# Designing a Binder for Phosphomethylpyrimidine Kinase, Substitution by Substitution

Target, phosphomethylpyrimidine kinase (possibly one domain of it): MRKKVLTIAGSDSSGGAGIQADLKTMISNGVYGMSCITVITAQNTTGVTKVLEVSPEILDEQLKCVFEDIFPDAVKIGMVSNSELIEVIVKNLKNILQRIL

Starting binder: MKIVFVRNVEELSKALKEFRKRSDEEGGELEIYIQEWPDDIDEFFNKLYEELAKILEEKGKVVVEFDKENKKIKIIN

Predicted complex (target, then binder):
Amino acid sequence: MRKKVLTIAGSDSSGGAGIQADLKTMISNGVYGMSCITVITAQNTTGVTKVLEVSPEILDEQLKCVFEDIFPDAVKIGMVSNSELIEVIVKNLKNILQRIL
Amino acid sequence: MKIVFVRNVEELSKALKEFRKRSDEEGGELEIYIQEWPDDIDEFFNKLYEELAKILEEKGKVVVEFDKENKKIKIIN
């Protein structure tokens, strides 16, 4: 079975960063990639013009959907500055890893 | 890169605190091998996630790799 990696990061409409860049890297390395979006950016190669942070509730649900089905071998957590979202991420990692490790 | 072998929560806590304080200076890999599972698994993972949350608050990012077969946790900042 391929290694499975989850990226928890923002969405970059330009494809050069965030979950888009992470998923491209995972494909290039033969890894089964999954993503949970923390923020949606309107972004191109020159900058970011608008940002929409996801709610804690939808991030929690994304994480639950992933961990309950295809548990990752590794998790990359990208730039997250919102403490409420950090708490959601850590809670989900804690609950799932306790059951598996 | 630093490699540590831990047998209890206290050794885990020490390794993570040292990693968090040093990651800016030395680059950011810590491999933790669990030599013995502690009697209180919940306390072990609670401590791990407390320190990961601090890394996220301070640095905004972290990579965590899990290897159950080798009882290893790798943290990359």

The structures and the binding outcomes described here are all computed from modelled complexes of target and binder; none is measured.

## Val63Tyr/Glu65Trp

Is the interaction with the target likely to be reinforced by Val63Tyr/Glu65Trp? Both residues sit on the binder's third strand. In the parent sequence, meaning the best design so far and here the starting one, Val63 packs against target Lys76 and Glu65 against target Ala74.

Result: No, it is predicted to be undermined. The model does not settle on a reliable placement for the variant, so no new contacts can be read. Two large aromatic rings replacing smaller side chains may be too bulky for this edge, but the pair cannot be separated. The parent sequence stays as it was.

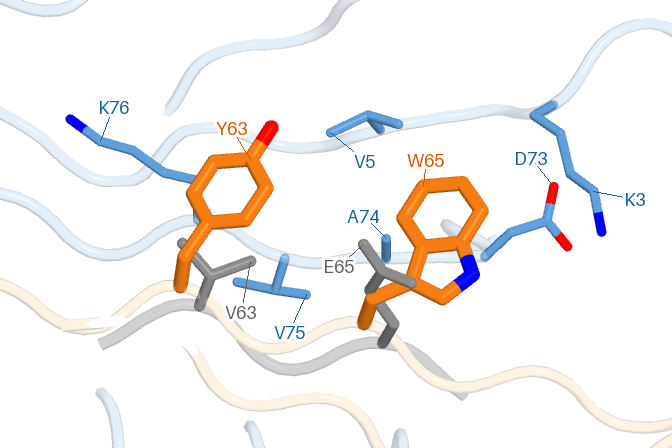
Val63Tyr and Glu65Trp beside target residues Lys3, Val5, Asp73, Ala74, Val75 and Lys76, with the old side chains gray, the new ones orange and the target blue. These views use one predicted model apiece and draw its polar contacts as dashes; some don't hold up in repeat predictions, and the text doesn't count them.

## Phe45Lys/Val62Ile/Phe66Ala

Does Phe45Lys/Val62Ile/Phe66Ala compromise binding relative to the parent sequence? Phe45, on the binder's second helix, packs on target Gln98 and Leu101. On the third strand, Val62 packs on target Ile77 and pairs with it through a backbone hydrogen bond. Phe66 packs on target Leu97 and has a backbone hydrogen bond with target Asp73.

Result: No, it is predicted to match it. Lys45 keeps only the Leu101 contact, Ile62 keeps everything Val62 had, and Ala66 touches target Ile100 instead of Leu97, without the backbone bond to Asp73. Binder Leu56 gains target Ile89, while Tyr49 loses Leu93 and Gly60 loses its backbone bond with Met79. Gains and losses may offset each other, and three changes at once could hide individual effects. None is carried forward.

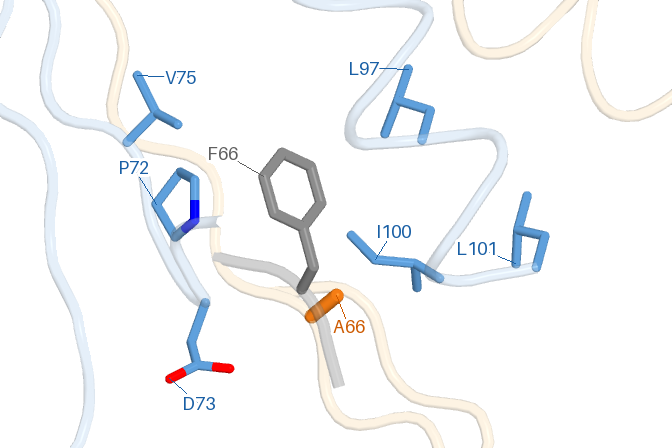
Phe66Ala on the third strand, with target residues Pro72, Asp73, Val75, Leu97, Ile100 and Leu101.

## Glu65Asp

How does the Glu65Asp variant stack up against the parent sequence on binding? This step returns to Glu65 alone, which packs on target Ala74. The substitution keeps the negative charge and shortens the side chain by one carbon.

Result: Behind it, by prediction. No dependable pose emerges, so the contacts cannot explain the drop directly. Since the charge is unchanged, the shorter reach is a plausible reason. Glu65 remains.

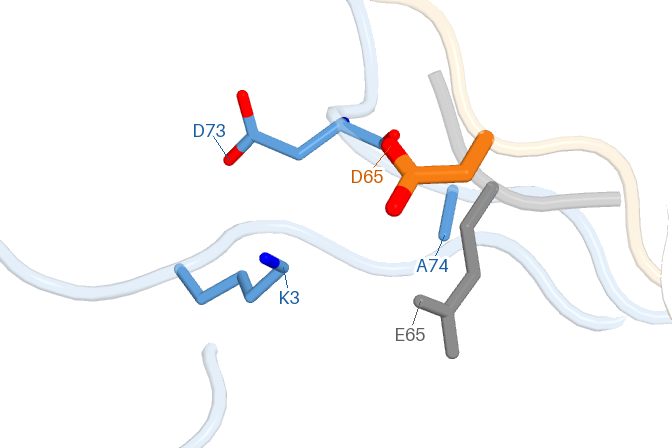
Glu65Asp near target residues Lys3, Asp73 and Ala74.

## Glu65Pro

Gain, loss or no change from Glu65Pro? The same strand residue, with the same packing on target Ala74, now becomes proline.

Result: Loss, and a large one in the predictions. Again the modelled placement is too uncertain to interpret. Proline has no backbone N–H to offer and fits poorly within a strand, so it probably disturbs the strand that pairs with the target. The parent sequence is kept.

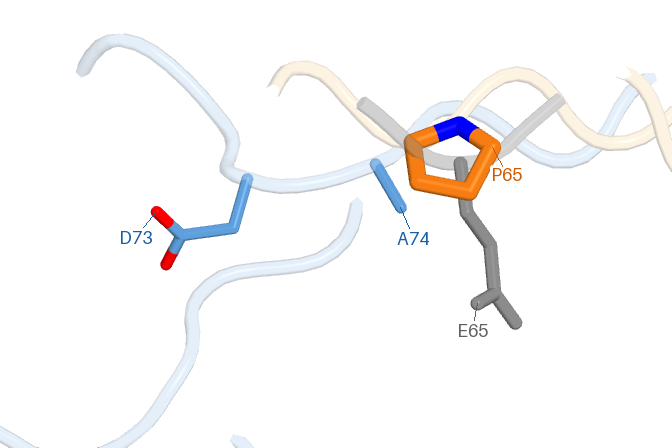
Glu65Pro on the third strand, with target residues Asp73 and Ala74.

## Lys59His/Val62Ala/Val64Leu

Is the interaction with the target likely to be reinforced by Lys59His/Val62Ala/Val64Leu? Lys59, at the end of the second helix, only grazes target Met79. Val62 packs on target Ile77 and shares a backbone hydrogen bond with it, and Val64 forms a backbone hydrogen bond with target Val75.

Result: Yes, it is predicted to be reinforced. All three substitutions are carried forward together. His59 still only grazes Met79, and both strand residues keep their backbone bonds, although Ala62 gives up the packing on Ile77. Binder Glu57 now lies close to target Glu87, an unfavorable pairing of like charges. The listed contacts do not explain the improvement, and nothing here shows which substitution deserves the credit.

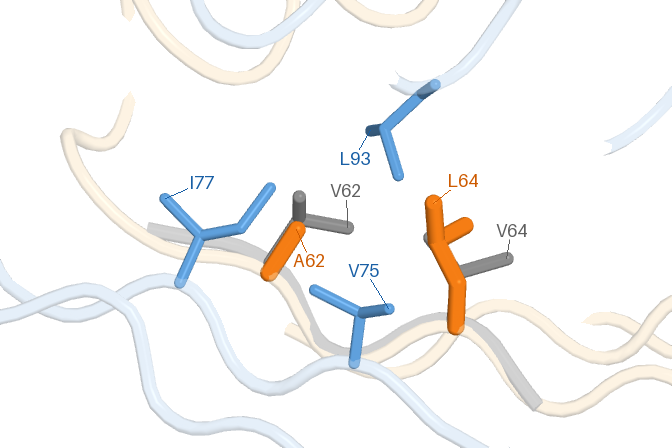
Val62Ala and Val64Leu on the third strand, with target residues Val75, Ile77 and Leu93.

## Phe45Leu

Does Phe45Leu compromise binding relative to the parent sequence? In the updated parent, helix residue Phe45 packs on target Leu97 and Leu101. Leucine is smaller and not aromatic, but still hydrophobic.

Result: No, the prediction is that it matches it. Leu45 packs on target Lys94, Leu97 and Gln98. Nearby, binder Ile41 picks up Leu101 and Leu48 picks up Leu97, while Tyr49 trades its contacts with Leu93 and Leu97 for a hydrogen bond to Glu87. A hydrophobic side chain of either shape seems able to serve here. Phe45 stays.

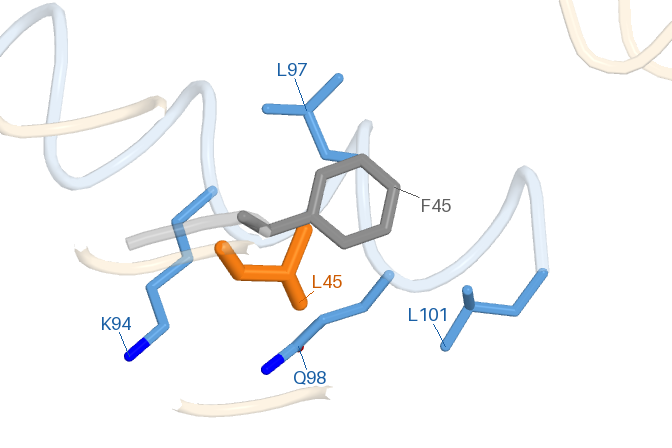
Phe45Leu on the second helix, with target residues Lys94, Leu97, Gln98 and Leu101.

## Tyr49Phe/Leu56Ala/Ala62Val

How does the Tyr49Phe/Leu56Ala/Ala62Val variant stack up against the parent sequence on binding? Helix residue Tyr49 packs on target Val90, Leu93, Lys94 and Leu97, and its side chain hydrogen-bonds to the backbone of Leu93. Leu56, further along the helix, packs on target Ile77 and Ile86. Ala62 has its backbone bond with Ile77, and this substitution restores the starting valine.

Result: Far behind it, as predicted. The variant has no trustworthy pose. Removing the Tyr49 hydroxyl and trimming Leu56 both take away groups that were in use, which may contribute, but the three changes cannot be told apart. All are dropped.

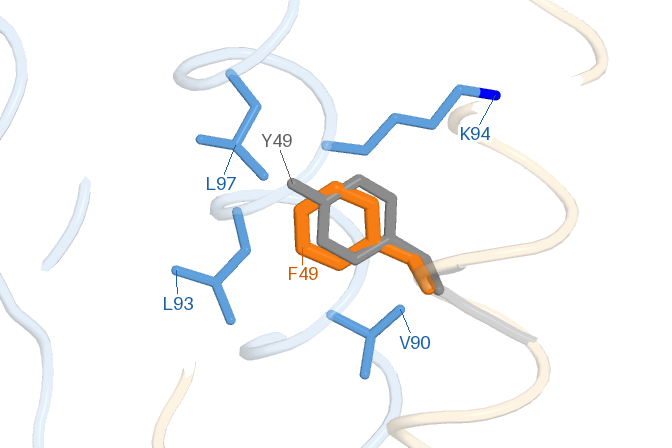
Tyr49Phe, with the variant laid onto the earlier design's pose, near target residues Val90, Leu93, Lys94 and Leu97.

## Val63Ile

Gain, loss or no change from Val63Ile? Val63 packs on target Lys76 from the third strand, and isoleucine adds a single carbon.

Result: No change is predicted. Ile63 packs on Lys76 just as valine did, and binder Glu57 no longer crowds target Glu87. So small an increase in a similar hydrophobic side chain appears to be tolerated. The parent sequence keeps Val63.

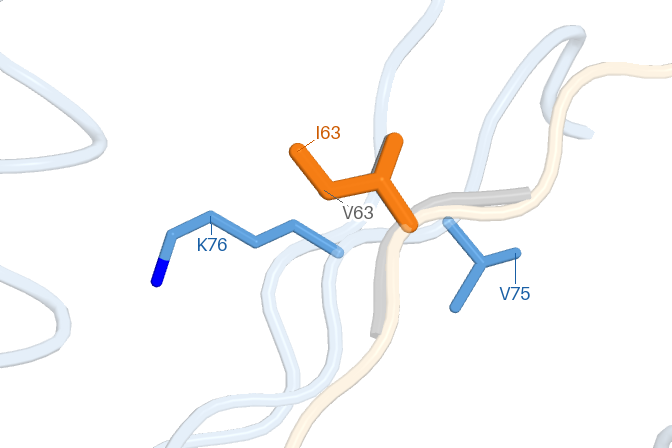
Val63Ile on the third strand, with target residues Val75 and Lys76.

## Tyr49Met/Leu56Val/Lys68Tyr

Is the interaction with the target likely to be reinforced by Tyr49Met/Leu56Val/Lys68Tyr? Tyr49 still packs on target Val90, Leu93, Lys94 and Leu97 and bonds to the backbone of Leu93; Leu56 still packs on Ile77 and Ile86. Lys68, in a loop after the third strand, packs on target Ile100.

Result: No, it is predicted to be badly undermined. The modelled interface is too uncertain to show what replaces the old contacts. Methionine cannot reproduce tyrosine's hydroxyl bond, and valine is shorter than leucine, so either could matter, but the fault cannot be assigned. None of the three is kept.

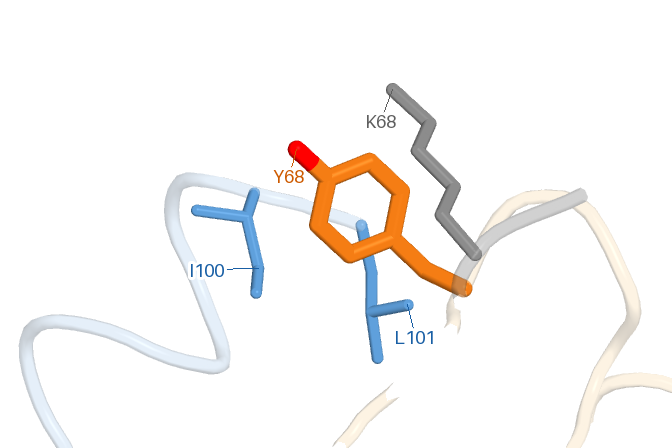
Lys68Tyr, with the variant laid onto the earlier design's pose, near target residues Ile100 and Leu101.

## Leu48Phe

Does Leu48Phe compromise binding relative to the parent sequence? Leu48 is on the second helix and makes only a glancing contact with target Leu97. Phenylalanine is larger and aromatic.

Result: No, it is predicted to match it. Phe48 now packs properly on Leu97, probably because of its greater size, yet the added contact brings no visible benefit. Leu48 stays.

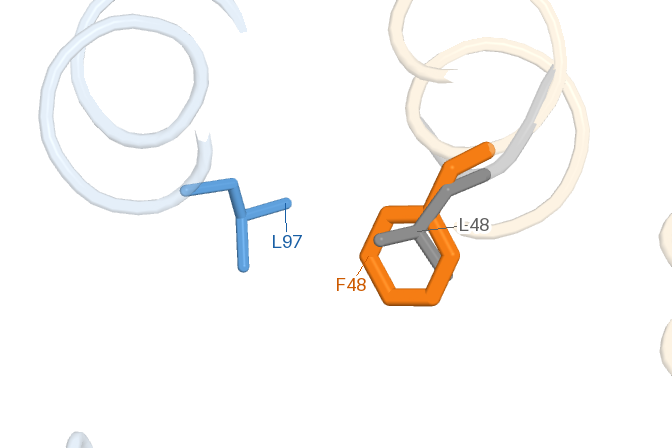
Leu48Phe on the second helix, with target residue Leu97.

## Leu64Trp

How does the Leu64Trp variant stack up against the parent sequence on binding? Leu64, gained in an earlier step, lies on the third strand and has a backbone hydrogen bond with target Val75.

Result: Behind it, according to the prediction. No firm pose is available for comparison. Tryptophan's much larger side chain may not fit where leucine does. Leu64 is retained.

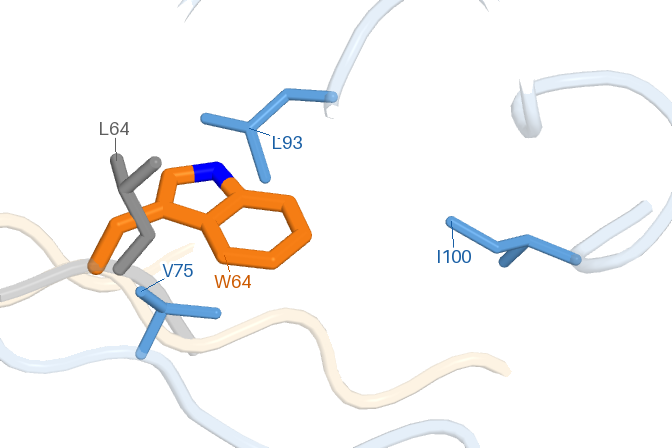
Leu64Trp on the third strand, with target residues Val75, Leu93 and Ile100.

## Lys61Leu

Gain, loss or no change from Lys61Leu? Lys61 sits in the loop leading into the third strand and packs on target Gly78 and Met79. The substitution exchanges a charged side chain for a hydrophobic one.

Result: Loss, by prediction. Leu61 packs on the same two target residues. Elsewhere, binder Ile34 gains Leu101 and Leu48 gains Leu97, while Tyr49 loses Leu97. These contacts do not account for the decline, a reminder that touching the same residues does not guarantee an equal outcome. Lys61 stays for now.

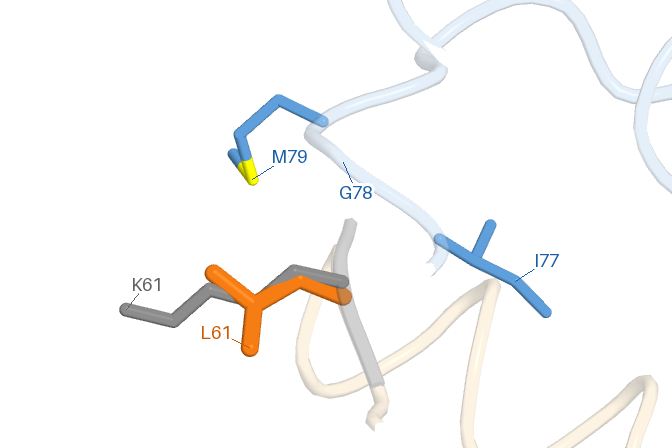
Lys61Leu in the loop, with target residues Ile77, Gly78 and Met79.

## Ala62Phe

Is the interaction with the target likely to be reinforced by Ala62Phe? Ala62, on the third strand, is joined to target Ile77 by a backbone hydrogen bond, and its small side chain adds no packing.

Result: No, it is predicted to be left about as it is. Phe62 keeps the backbone bond and packs on Ile77 and Leu93. Meanwhile Tyr49 loses its packing on Leu93 and Leu97 and its bond to the Leu93 backbone, shifting to Lys91. The large ring probably gains surface at its neighbor's expense. Ala62 remains.

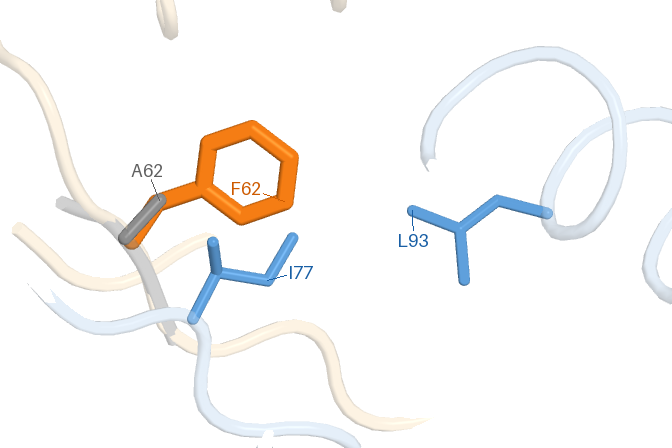
Ala62Phe on the third strand, with target residues Ile77 and Leu93.

## Asp42Tyr

Does Asp42Tyr compromise binding relative to the parent sequence? Asp42, near the start of the second helix, hydrogen-bonds to target Gln98. Tyrosine replaces its negative charge with a large aromatic ring.

Result: No, the prediction puts them level. Tyr42 only skims Gln98 and Leu101. Trp37 loses Leu101 and Phe66 loses Leu97, but Glu57 moves out of its like-charge pairing with target Glu87 and hydrogen-bonds to Ser83. These changes may cancel out. Asp42 is kept.

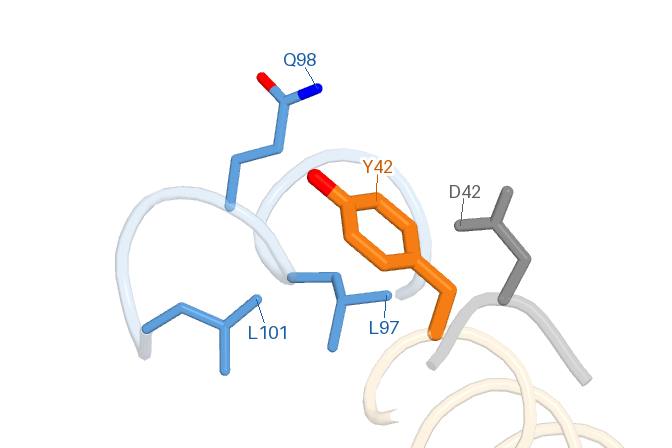
Asp42Tyr on the second helix, with target residues Leu97, Gln98 and Leu101.

## Ile41Ala/Lys71Arg

How does the Ile41Ala/Lys71Arg variant stack up against the parent sequence on binding? Neither Ile41, on the second helix, nor Lys71, on the fourth strand, holds a steady contact with the target.

Result: Ahead of it, as predicted, and both substitutions are carried forward. Ala41 only grazes target Gln98, and Arg71 only grazes Leu101. Glu57 again leaves Glu87 for a hydrogen bond with Ser83, but the same shift accompanied the level result for Asp42Tyr, so it is not a sufficient explanation. The two changes cannot be credited separately.

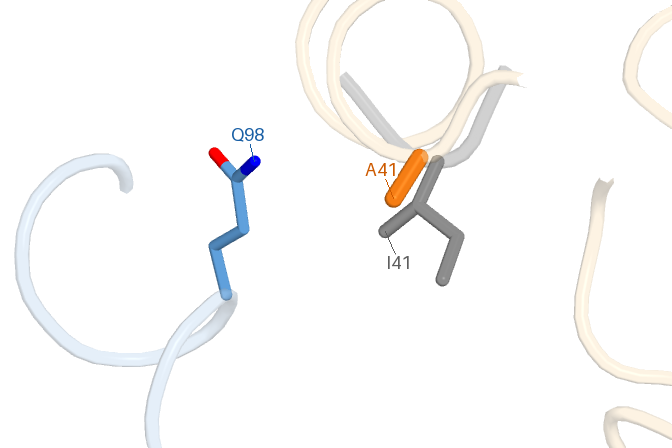
Ile41Ala on the second helix, with target residue Gln98.

## Tyr49Arg

Gain, loss or no change from Tyr49Arg? Tyr49 packs on target Val90, Leu93, Lys94 and Leu97, and its side chain bonds to the Leu93 backbone. Arginine brings a long, positively charged side chain in place of the ring.

Result: Gain, and a large one in the predictions. Arg49 forms a salt bridge with target Glu87 and packs on Val90, Lys91 and Lys94. Binder Asp42 swaps its bond with Gln98 for a salt bridge with Lys94, and Phe45 also reaches Lys94, while Glu57 loses Ser83. The opposite charges of Arg49 and Glu87 are the likeliest reason. As the only substitution in this step, Tyr49Arg earns the credit and joins the parent sequence.

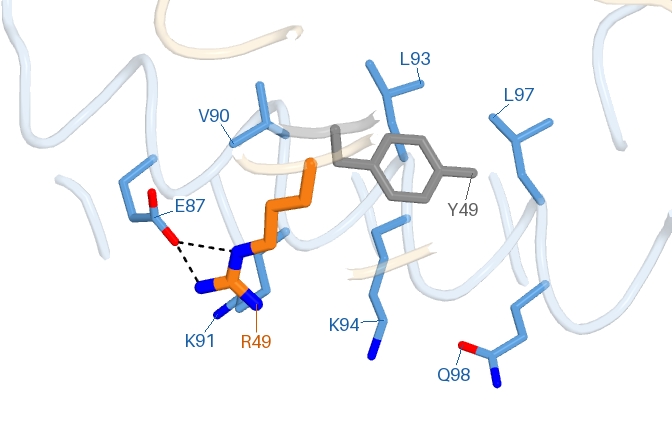
Tyr49Arg on the second helix, with target residues Glu87, Val90, Lys91, Leu93, Lys94, Leu97 and Gln98.

## Lys61Gly

Is the interaction with the target likely to be reinforced by Lys61Gly? Loop residue Lys61 packs on target Gly78 and Met79. Glycine removes the side chain altogether.

Result: Yes, it is predicted to be reinforced, and the glycine is carried forward. Gly61 merely brushes Ile77 and Gly78. The backbone of neighboring Gly60 now bonds with Met79 rather than Val80, while Asn46 loses its bond to Lys94 and Glu65 loses Ala74. With fewer contacts overall, the gain may come from glycine's small size and flexibility letting the loop settle more easily.

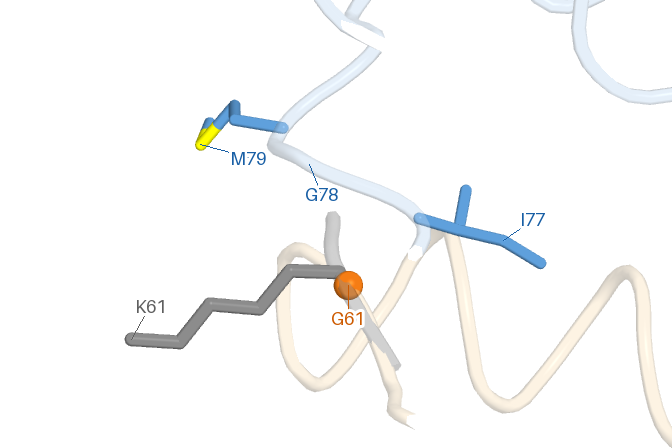
Lys61Gly in the loop, with target residues Ile77, Gly78 and Met79.

## Leu56Ile/Phe66Glu

Does Leu56Ile/Phe66Glu compromise binding relative to the parent sequence? Helix residue Leu56 packs on target Ile77 and Ile86. Strand residue Phe66 packs on target Phe71, Val75 and Leu97 and has a backbone hydrogen bond with Asp73.

Result: Yes, the predictions show it heavily compromised. Ile56 keeps both of its contacts. Glu66 gains a salt bridge with target Arg99 and packs on Ile96 and Ile100, but the contacts of Phe66 are gone, as is the salt bridge between Asp42 and Lys94. Putting a charge where a hydrophobic ring was buried against the target is a likely cause, though the paired change leaves some doubt. Neither is kept.

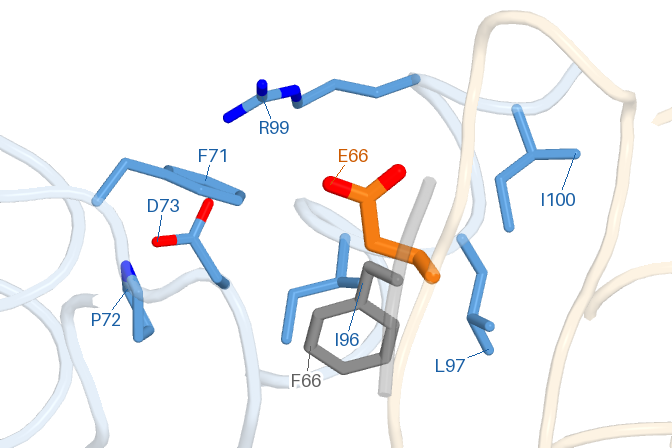
Phe66Glu on the third strand, with target residues Phe71, Pro72, Asp73, Ile96, Leu97, Arg99 and Ile100.

## Lys68Arg

How does the Lys68Arg variant stack up against the parent sequence on binding? Lys68 packs on target Ile100 from its loop, and arginine preserves the positive charge.

Result: Roughly level, by prediction. Arg68 packs on Ile100 as lysine did, and the similar length and charge of the two side chains plausibly explain the match. Lys68 remains.

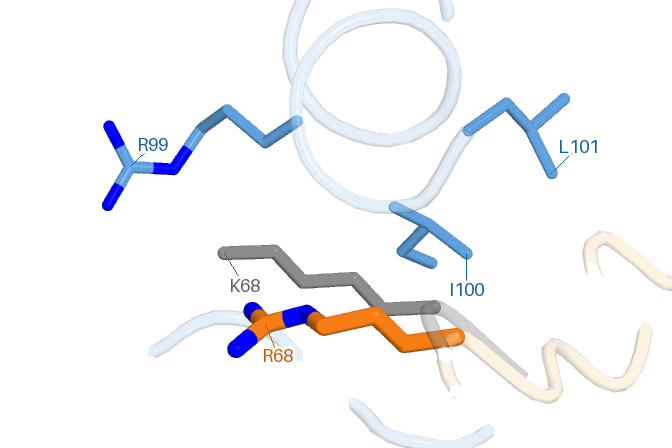
Lys68Arg in the loop, with target residues Arg99, Ile100 and Leu101.

## Which design comes out best?

The best design is the parent sequence left after the last step. It carries Ile41Ala, Tyr49Arg, Lys59His, Lys61Gly, Val62Ala, Val64Leu and Lys71Arg, and it is predicted to bind far better than the starting design.

Final binder: MKIVFVRNVEELSKALKEFRKRSDEEGGELEIYIQEWPDDADEFFNKLREELAKILEEHGGAVLEFDKENRKIKIIN

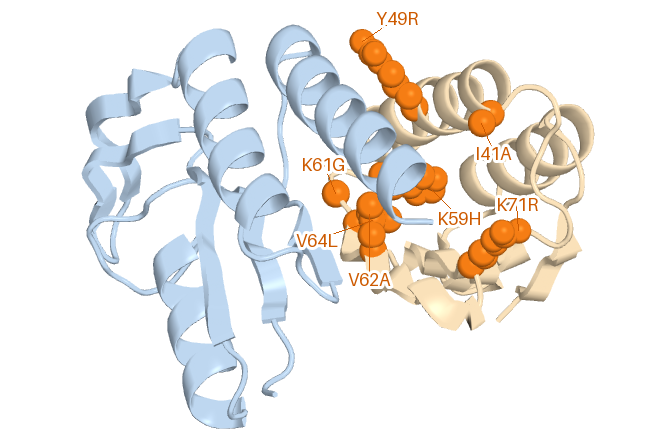
The whole final complex, with the target pale blue, the binder pale orange and the side chains that differ from the start shown as orange spheres.

## What does this target want from a binder?

The predictions favor a helix and a strand working together. On the helix, position 49 stands out: a long, positively charged side chain there can pair with target Glu87 while packing beside Val90. Asp42 can complement Lys94, although tyrosine was level there in an earlier parent. Position 45 suits a hydrophobic side chain, with phenylalanine and leucine about equal. Leu56 fills a hydrophobic site formed by Ile77 and Ile86; variants altering it fared much worse, but always alongside other changes.

On the strand, the backbone bonds of residues 62, 64 and 66 to target Ile77, Val75 and Asp73 form the framework. Position 62 accepts side chains from alanine to phenylalanine, and position 63 accepts valine or isoleucine. Leucine is preferable to tryptophan at 64. Glutamate is the safest choice at 65, where aspartate falls behind and proline does serious harm, even though the final design no longer relies on contact with Ala74. A hydrophobic ring at 66 suits Phe71, Val75 and Leu97. Glutamate there looks risky, while alanine was tolerated once in a combined change, so that lesson stays tentative.

In the loops, glycine is favored at 61 and leucine is not, while a positive charge at 68 works as either lysine or arginine. What to avoid, then, is proline in the pairing strand, oversized side chains at 64, and a charge in place of the Phe66 ring. Extra contacts alone are a poor guide: Leu48Phe and Ala62Phe both add packing without a predicted gain, whereas Lys61Gly gives packing up and is predicted to improve binding.